Scientist: The target is an anti-anti-sigma factor from Streptomyces.

Target sequence: MLGQTLLVTLQGELQDAVAGQLQDDIVSRIAAGPVTGVVIDITGVDIVDSYLGRVLAEIASSARLMAARTVLAGMRPAVAITLAELGLTLPGLRTALDVGRALALLSHSPPTGSPPHPGRAHHADLC

Starting minibinder sequence: SPHEALEAFIERIFQELTPFFMSTLQRIAAARARGDKKEIARIVDEAIREMDKVVDGLSGEARRQVKELVEKMKKILRKQ

The predicted pose of the binder on its target:
């Protein structure tokens, strides 16, 4: 069964309670399967504080433990600077320019890391 | 329209620099977890050179605004 990709869009004025609920919802969806990828679109996020930064880090950590990959899309420069100043490197979380590129990352980098078998007739993996 | 094209060009550069910066920080964090101080220094130097190349390829207002962001990023990287 092919895995699913969860797309989440955030806007710039997330309250702490909403961010915490988002974390719980994403983790629950991955645990229920078959979610294998999560794209978090933060194009609309202007300001990040330490709470939202920790929520993003915890989402990435939880997803990695459950063999799901998380990509942040559309991170603005000011957000990246703030996260760096807070010491949050978001381990295990990839970043991408936009949602399209984030989806491409999830399609080309499966958890196994195995290359496709284009030269094997009738034995090629199907994606 | 005279400022719209310039702003779009600068924004595209910001959009490319941002994931590069985050990826660099993640590579540094991984090297730090291994205790590899030489690798940290190499990653920092490489990233600074790449960002300087971006600034050096610009002129006018684009250079000014991109340099402002790059200097903030470099300041963070030098603390690593």
């Amino acid at each position: 069964m092919l895995g699913q990709t969860l797309l989440v869009t955030l806007q710039g004025e997330l309250q702490d309670a909403v961010a915490g609920q988002l974390q719980d919802d994403i983790v629950s969806r991955i645990a229920a399967g078959p979610v294998t990828g999560v794209v978090i679109d933060i194009t609309g996020v202007d300001i990040v504080d330490s709470y939202l930064g920790r929520v993003l880090a915890e989402i990435a950590s939880s997803a990695r433990l459950m063999a799901a990959r998380t990509v942040l899309a559309g991170m603005r420069p000011a957000v990246a600077i703030t996260l760096a100043e807070l010491g949050l490197t978001l381990p295990g979380l990839r970043t991408a320019l936009d949602v399209g590129r984030a989806l491409a990352l999830l399609s080309h980098s499966p958890p196994t890391g195995s290359p496709p078998h284009p030269g094997r007739a009738h034995h090629a993996d199907l994606c | 329209s005279p400022h719209e094209a310039l702003e779009a060009f600068i924004e595209r550069i910001f959009q490319e620099l941002t994931p590069f910066f985050m990826s660099t920080l993640q590579r540094i964090a991984a090297a730090r977890a291994r205790g590899d101080k030489k690798e940290i220094a190499r990653i920092v130097d490489e990233a600074i050179r790449e960002m300087d190349k971006v600034v050096d390829g610009l002129s006018g207002e684009a250079r000014r605004q991109v340099k402002e962001l790059v200097e903030k990023m470099k300041k963070i990287l030098r603390k690593q």

Colleague: Every structure and outcome we discuss is a computed prediction, not an experimental measurement.

Scientist: What happens with I76E, in the binder's third helix?

Colleague: It is expected to be a weaker binder, so the starting design remains the baseline. I76 rests against the target's I81 and A84. Glutamate keeps only the A84 contact and sits near the target's E85, and the binder shifts. Lost nonpolar packing and repulsion between negative charges probably both contribute.

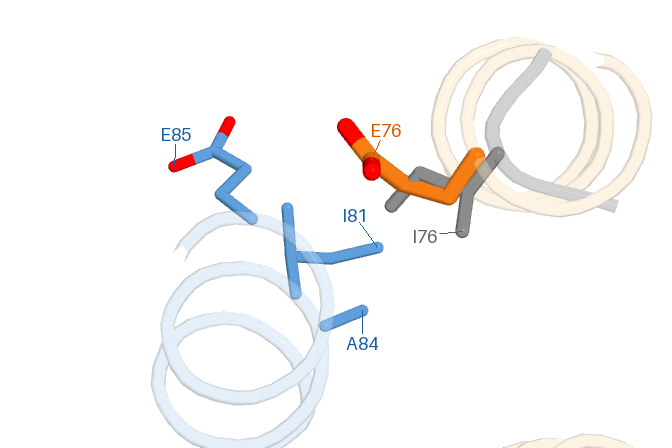
I76E beside target residues I81, A84 and E85, with the old side chain gray, the new one orange and the target's residues blue. Only one of the repeated predictions is pictured each time, with dashes for its possible hydrogen bonds; the discussion ignores those that don't recur across predictions.

Scientist: And E16Q+L69A, in the first and third helices?

Colleague: That is a predicted loss. Position 16 only grazes the target's L97 either way. L69 covers the target's P77 and I81, whereas alanine hardly reaches I81. The binder's K72 and M73 pick up contacts on that patch, apparently without compensating, though neither substitution is isolated.

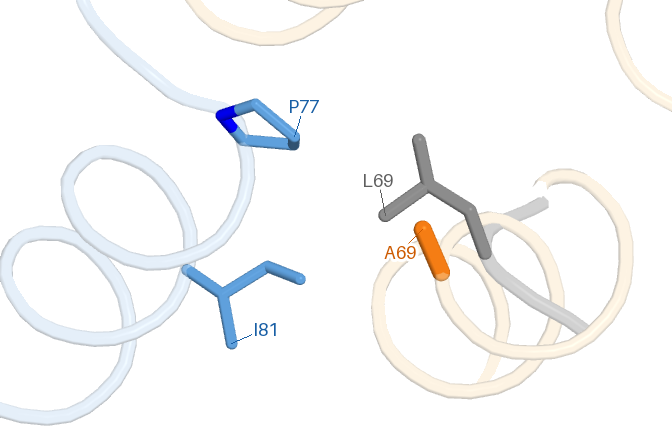
L69A with target residues P77 and I81.

Scientist: How about K72D+I76N, both in the third helix?

Colleague: The pair is predicted to be very damaging. In the baseline, K72 brushes the target's I81, while I76 meets both I81 and A84. The new design cannot be placed reliably, so its contacts are unknown. Losing a nonpolar side chain at 76 is a plausible cause.

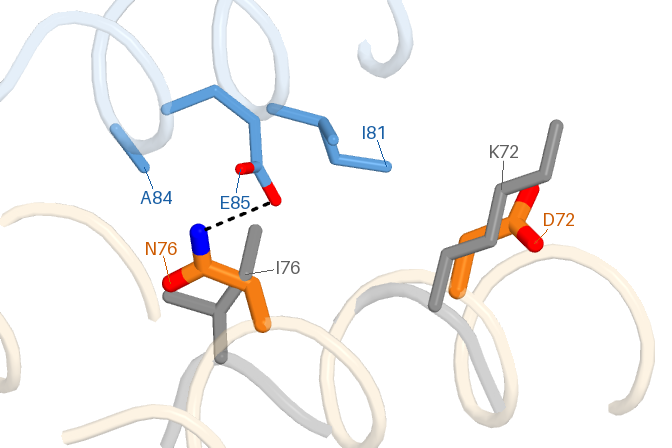
K72D+I76N with target residues I81, A84 and E85.

Scientist: What does Q15M+M73F do, in the first and third helices?

Colleague: It is expected to enhance affinity and becomes the baseline. Q15 touches only the target's L97, while methionine also lies along G74, M75 and R76. F73 leans on the target's I81, which M73 scarcely reached. The binder shifts, its E11 forming a salt bridge with the target's R76, and its K72 gaining contact with I81 as its F21 loses it. Fuller nonpolar packing may explain the gain, but the credit cannot be divided.

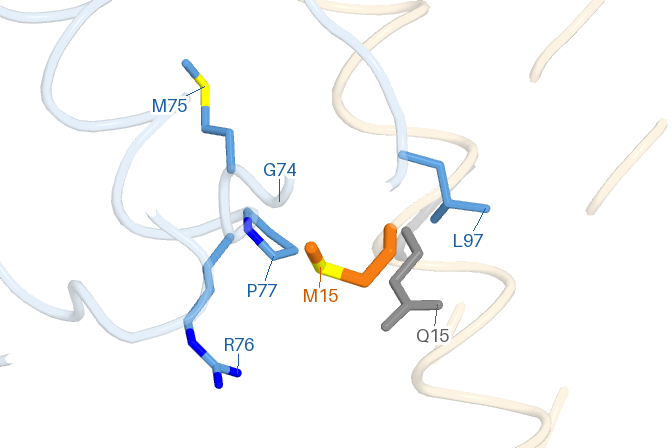
Q15M with target residues G74, M75, R76, P77 and L97.

Scientist: From there, what about E16Y in the first helix?

Colleague: That is expected to hurt. E16 now lies against the target's L97, which tyrosine only skims, and the binder's M15 loses the target's R76. The ring seems to fit this spot less well.

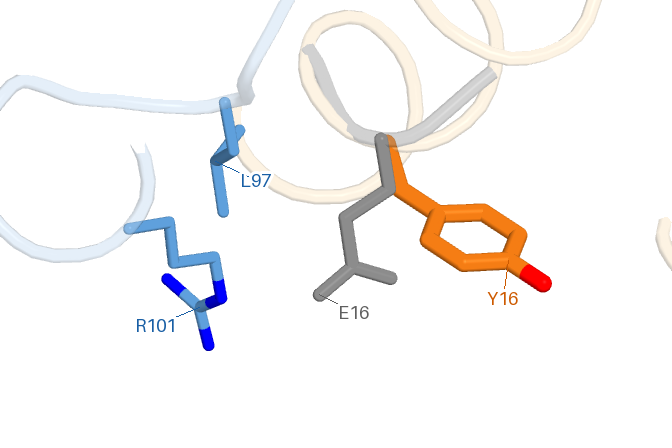
E16Y with target residues L97 and R101.

Scientist: And M22T+L25F, further along that helix?

Colleague: The result is a large predicted loss. M22 nestles against the target's M75 and A80, while the shorter threonine meets T95 instead. F25 keeps the target's A84 and adds T89, which loses its packing with the binder's Q26. Either the missing methionine or the bulky ring could be responsible.

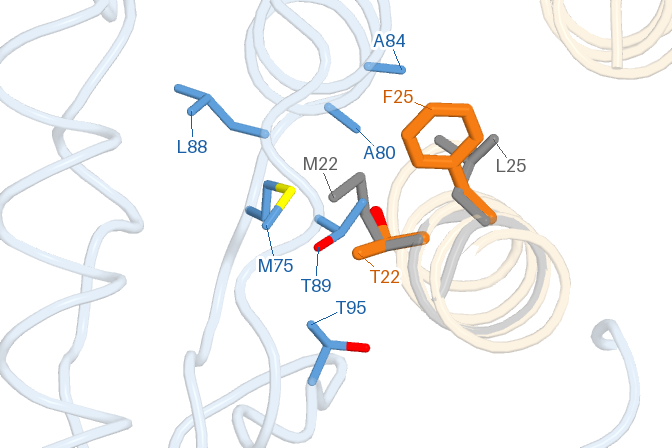
M22T+L25F with target residues M75, A80, A84, T89 and T95, the old binder overlaid on the new pose.

Scientist: What about two leucines, M22L+I76L?

Colleague: This design is expected to be a much weaker binder. L22 keeps the target's M75 but trades A80 for T95, and L76 keeps the target's I81 but loses A84. Both remain hydrophobic, which suggests that shape matters at one or both positions.

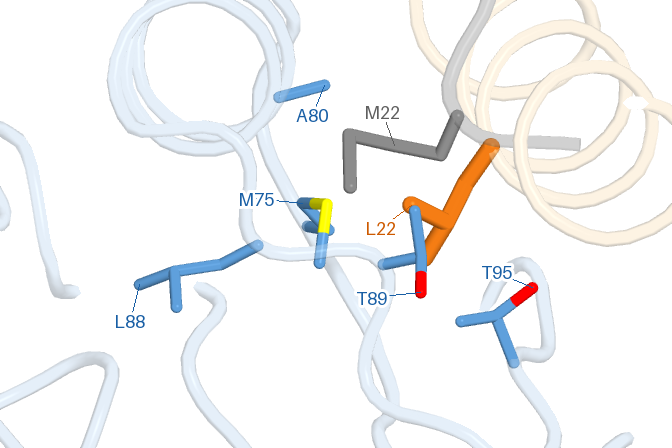
M22L with target residues M75, A80 and T95.

Scientist: How does A29S+F73L fare, in the first and third helices?

Colleague: It is expected to reduce affinity. A29 sits against the target's T89, which the more polar serine hardly touches. Leucine at 73 still meets the target's I81, though perhaps with less surface than the ring. Either could account for the loss.

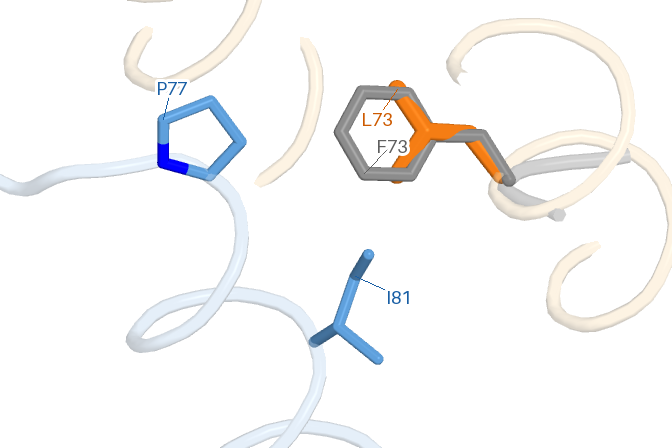
F73L with target residues P77 and I81.

Scientist: And P19Y, in the first helix?

Colleague: It is predicted to be tolerated, with no clear gain, so the baseline stays. Tyrosine keeps proline's contacts with the target's T95 and A96 and adds P116. As the binder shifts, its T18 gains the target's P77 and its M15 loses L97, changes that may cancel out.

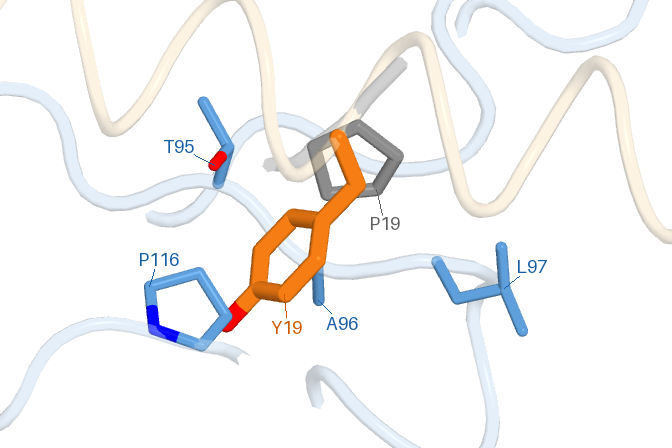
P19Y with target residues T95, A96, L97 and P116, the old binder overlaid on the new pose.

Scientist: What comes of L25M+L69A?

Colleague: It is expected to hurt badly. M25 gives up leucine's contact with the target's A84 and merely brushes T89. A69 loses the target's P77 and has no lasting partner. The binder's T18 and F73 reach P77, but apparently cannot make up for the two leucines.

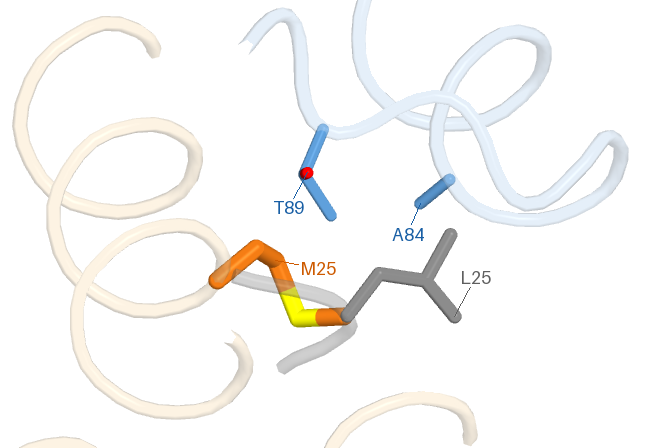
L25M with target residues A84 and T89.

Scientist: And R12Q+F73W, in the first and third helices?

Colleague: That gives a large predicted loss. Glutamine removes a positive charge near the target's R101, but also most of arginine's contact with L97. Tryptophan reaches the target's P77 as well as I81, while the binder's K72 comes off I81. Some of these changes look favorable, so the contacts do not readily explain the size of the loss.

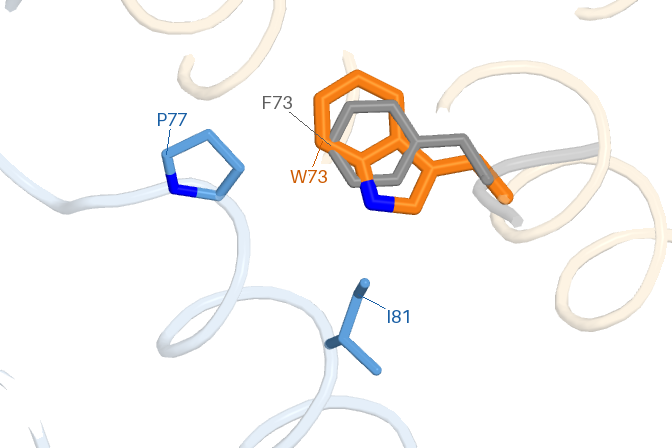
F73W with target residues P77 and I81.

Scientist: What does L25K do alone?

Colleague: It is predicted to be highly damaging. Lysine touches the target's A84 just as leucine does, so the contacts offer no explanation. A likely cost is putting a charge against a nonpolar surface, where it has less access to water.

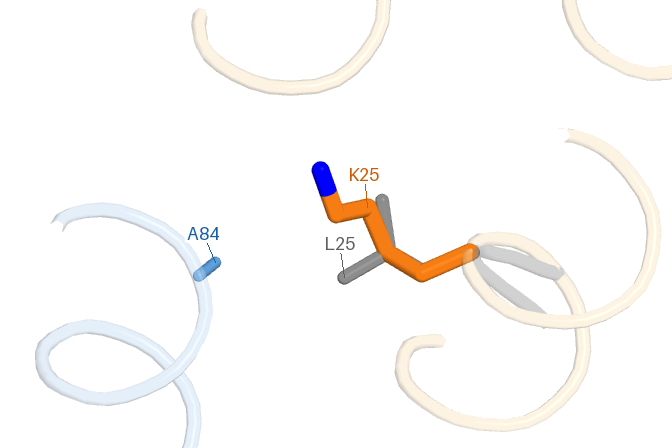
L25K with target residue A84, the old binder overlaid on the new pose.

Scientist: How about F14Q, in the first helix?

Colleague: This is a predicted gain, and it joins Q15M+M73F in the baseline. F14 presses on the target's P77, whereas glutamine only grazes it, and the binder's M15 loses the target's L97. Reduced contact does not explain an improvement. Perhaps a smaller, polar side chain is easier to accommodate here.

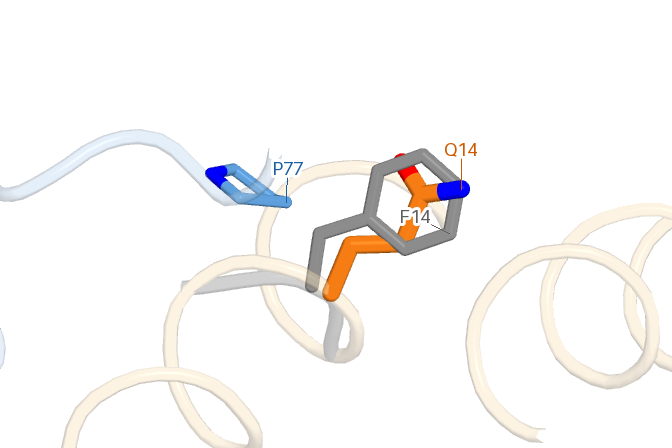
F14Q with target residue P77, the old binder overlaid on the new pose.

Scientist: What follows from E16T+F73P?

Colleague: The pair is expected to reduce affinity sharply. In this baseline, E16 contacts the target's L97 and forms a salt bridge with R101. Threonine loses the bridge and most of the packing. P73 still meets the target's I81, but proline tends to disrupt helices. The binder also shifts, and its M15 leaves the target's M75 and R76, so several causes are possible.

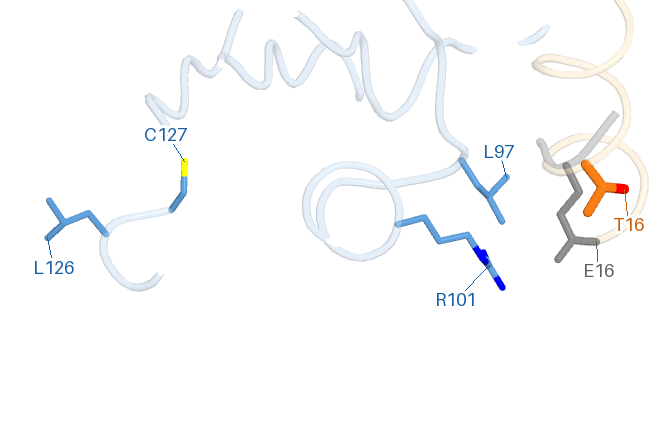
E16T with target residues L97, R101, L126 and C127.

Scientist: And P19W?

Colleague: Predicted affinity is essentially unchanged, so proline stays. Tryptophan preserves the contacts with the target's T95 and A96 and adds a hydrogen bond to the T95 backbone, with some movement of the binder. Together with P19Y, this suggests room for a large ring but little reward.

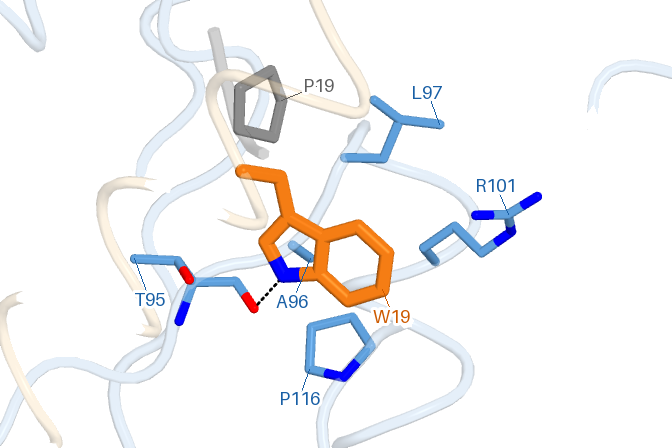
P19W with target residues T95, A96, L97, R101 and P116.

Scientist: What about Q26R+M51L, in the first and second helices?

Colleague: That design is expected to be a weaker binder. Q26 hydrogen-bonds to the target's backbone at T89, L90 and L93. Arginine loses those bonds and brings its positive charge near the target's R94. Position 51 has no stable target contact before or after, making Q26R the likelier cause, although an effect on the binder's fold remains possible.

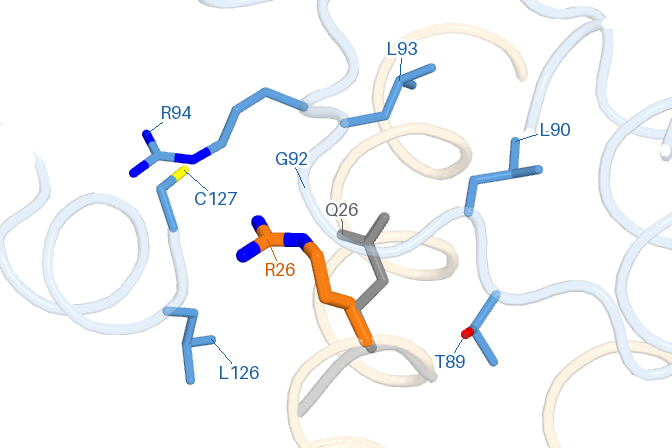
Q26R with target residues T89, L90, L93 and R94.

Scientist: How does A29Q compare?

Colleague: It is predicted to be neutral and is not carried forward. Glutamine makes only glancing contact with the target's T89, where alanine sits closely, so that contact may contribute little.

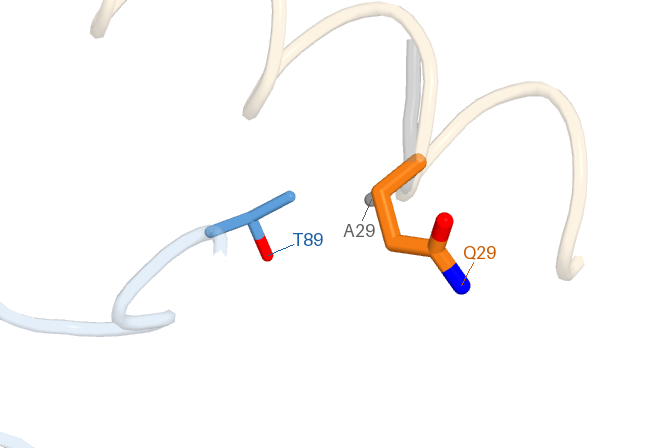
A29Q with target residue T89.

Scientist: And M22N+F73W?

Colleague: The predicted loss is large. Asparagine leaves the target's M75 and A80 for T95, as threonine did, while tryptophan again adds the target's P77 to I81. Every replacement of M22 loses A80 and fares poorly, but each comes with another substitution, and F73W also appears in another heavy loss.

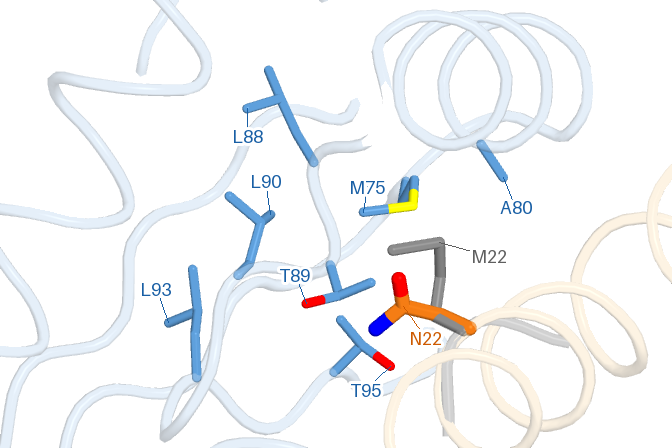
M22N with target residues M75, A80 and T95.

Scientist: Which design is best overall?

Colleague: The one carrying F14Q+Q15M+M73F, which is expected to be a much stronger binder than the start and has a confidently modelled interface.

Final sequence: SPHEALEAFIERIQMELTPFFMSTLQRIAAARARGDKKEIARIVDEAIREMDKVVDGLSGEARRQVKELVEKFKKILRKQ

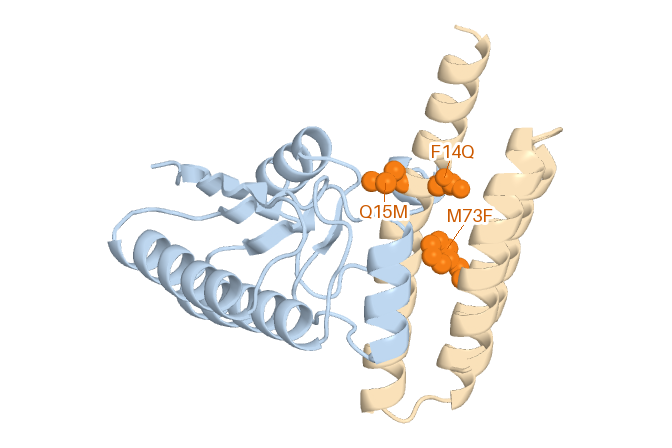
The final complex, with the target pale blue, the binder pale orange and the side chains of F14Q+Q15M+M73F as orange spheres.

Scientist: So what does this target want from a binder?

Colleague: The predictions favor closely fitted nonpolar side chains on two helices. On the first, the binder's M15, T18, F21, M22 and L25 cover the target's surface from G74 to A84. On the third, L69, F73 and I76 meet the target's P77, I81 and A84. Around them, the favored design uses Q26 to hydrogen-bond to the target's backbone, and E11 and E16 to pair with the target's R76 and R101. Glutamine is preferred to phenylalanine at binder position 14, while 19 accepts aromatic rings and 29 accepts glutamine.

The predictions argue most directly against lysine at 25, glutamate at 76 and tyrosine at 16. Paired substitutions give less certain warnings against replacing M22 or Q26, shrinking L69, and putting tryptophan or proline at 73.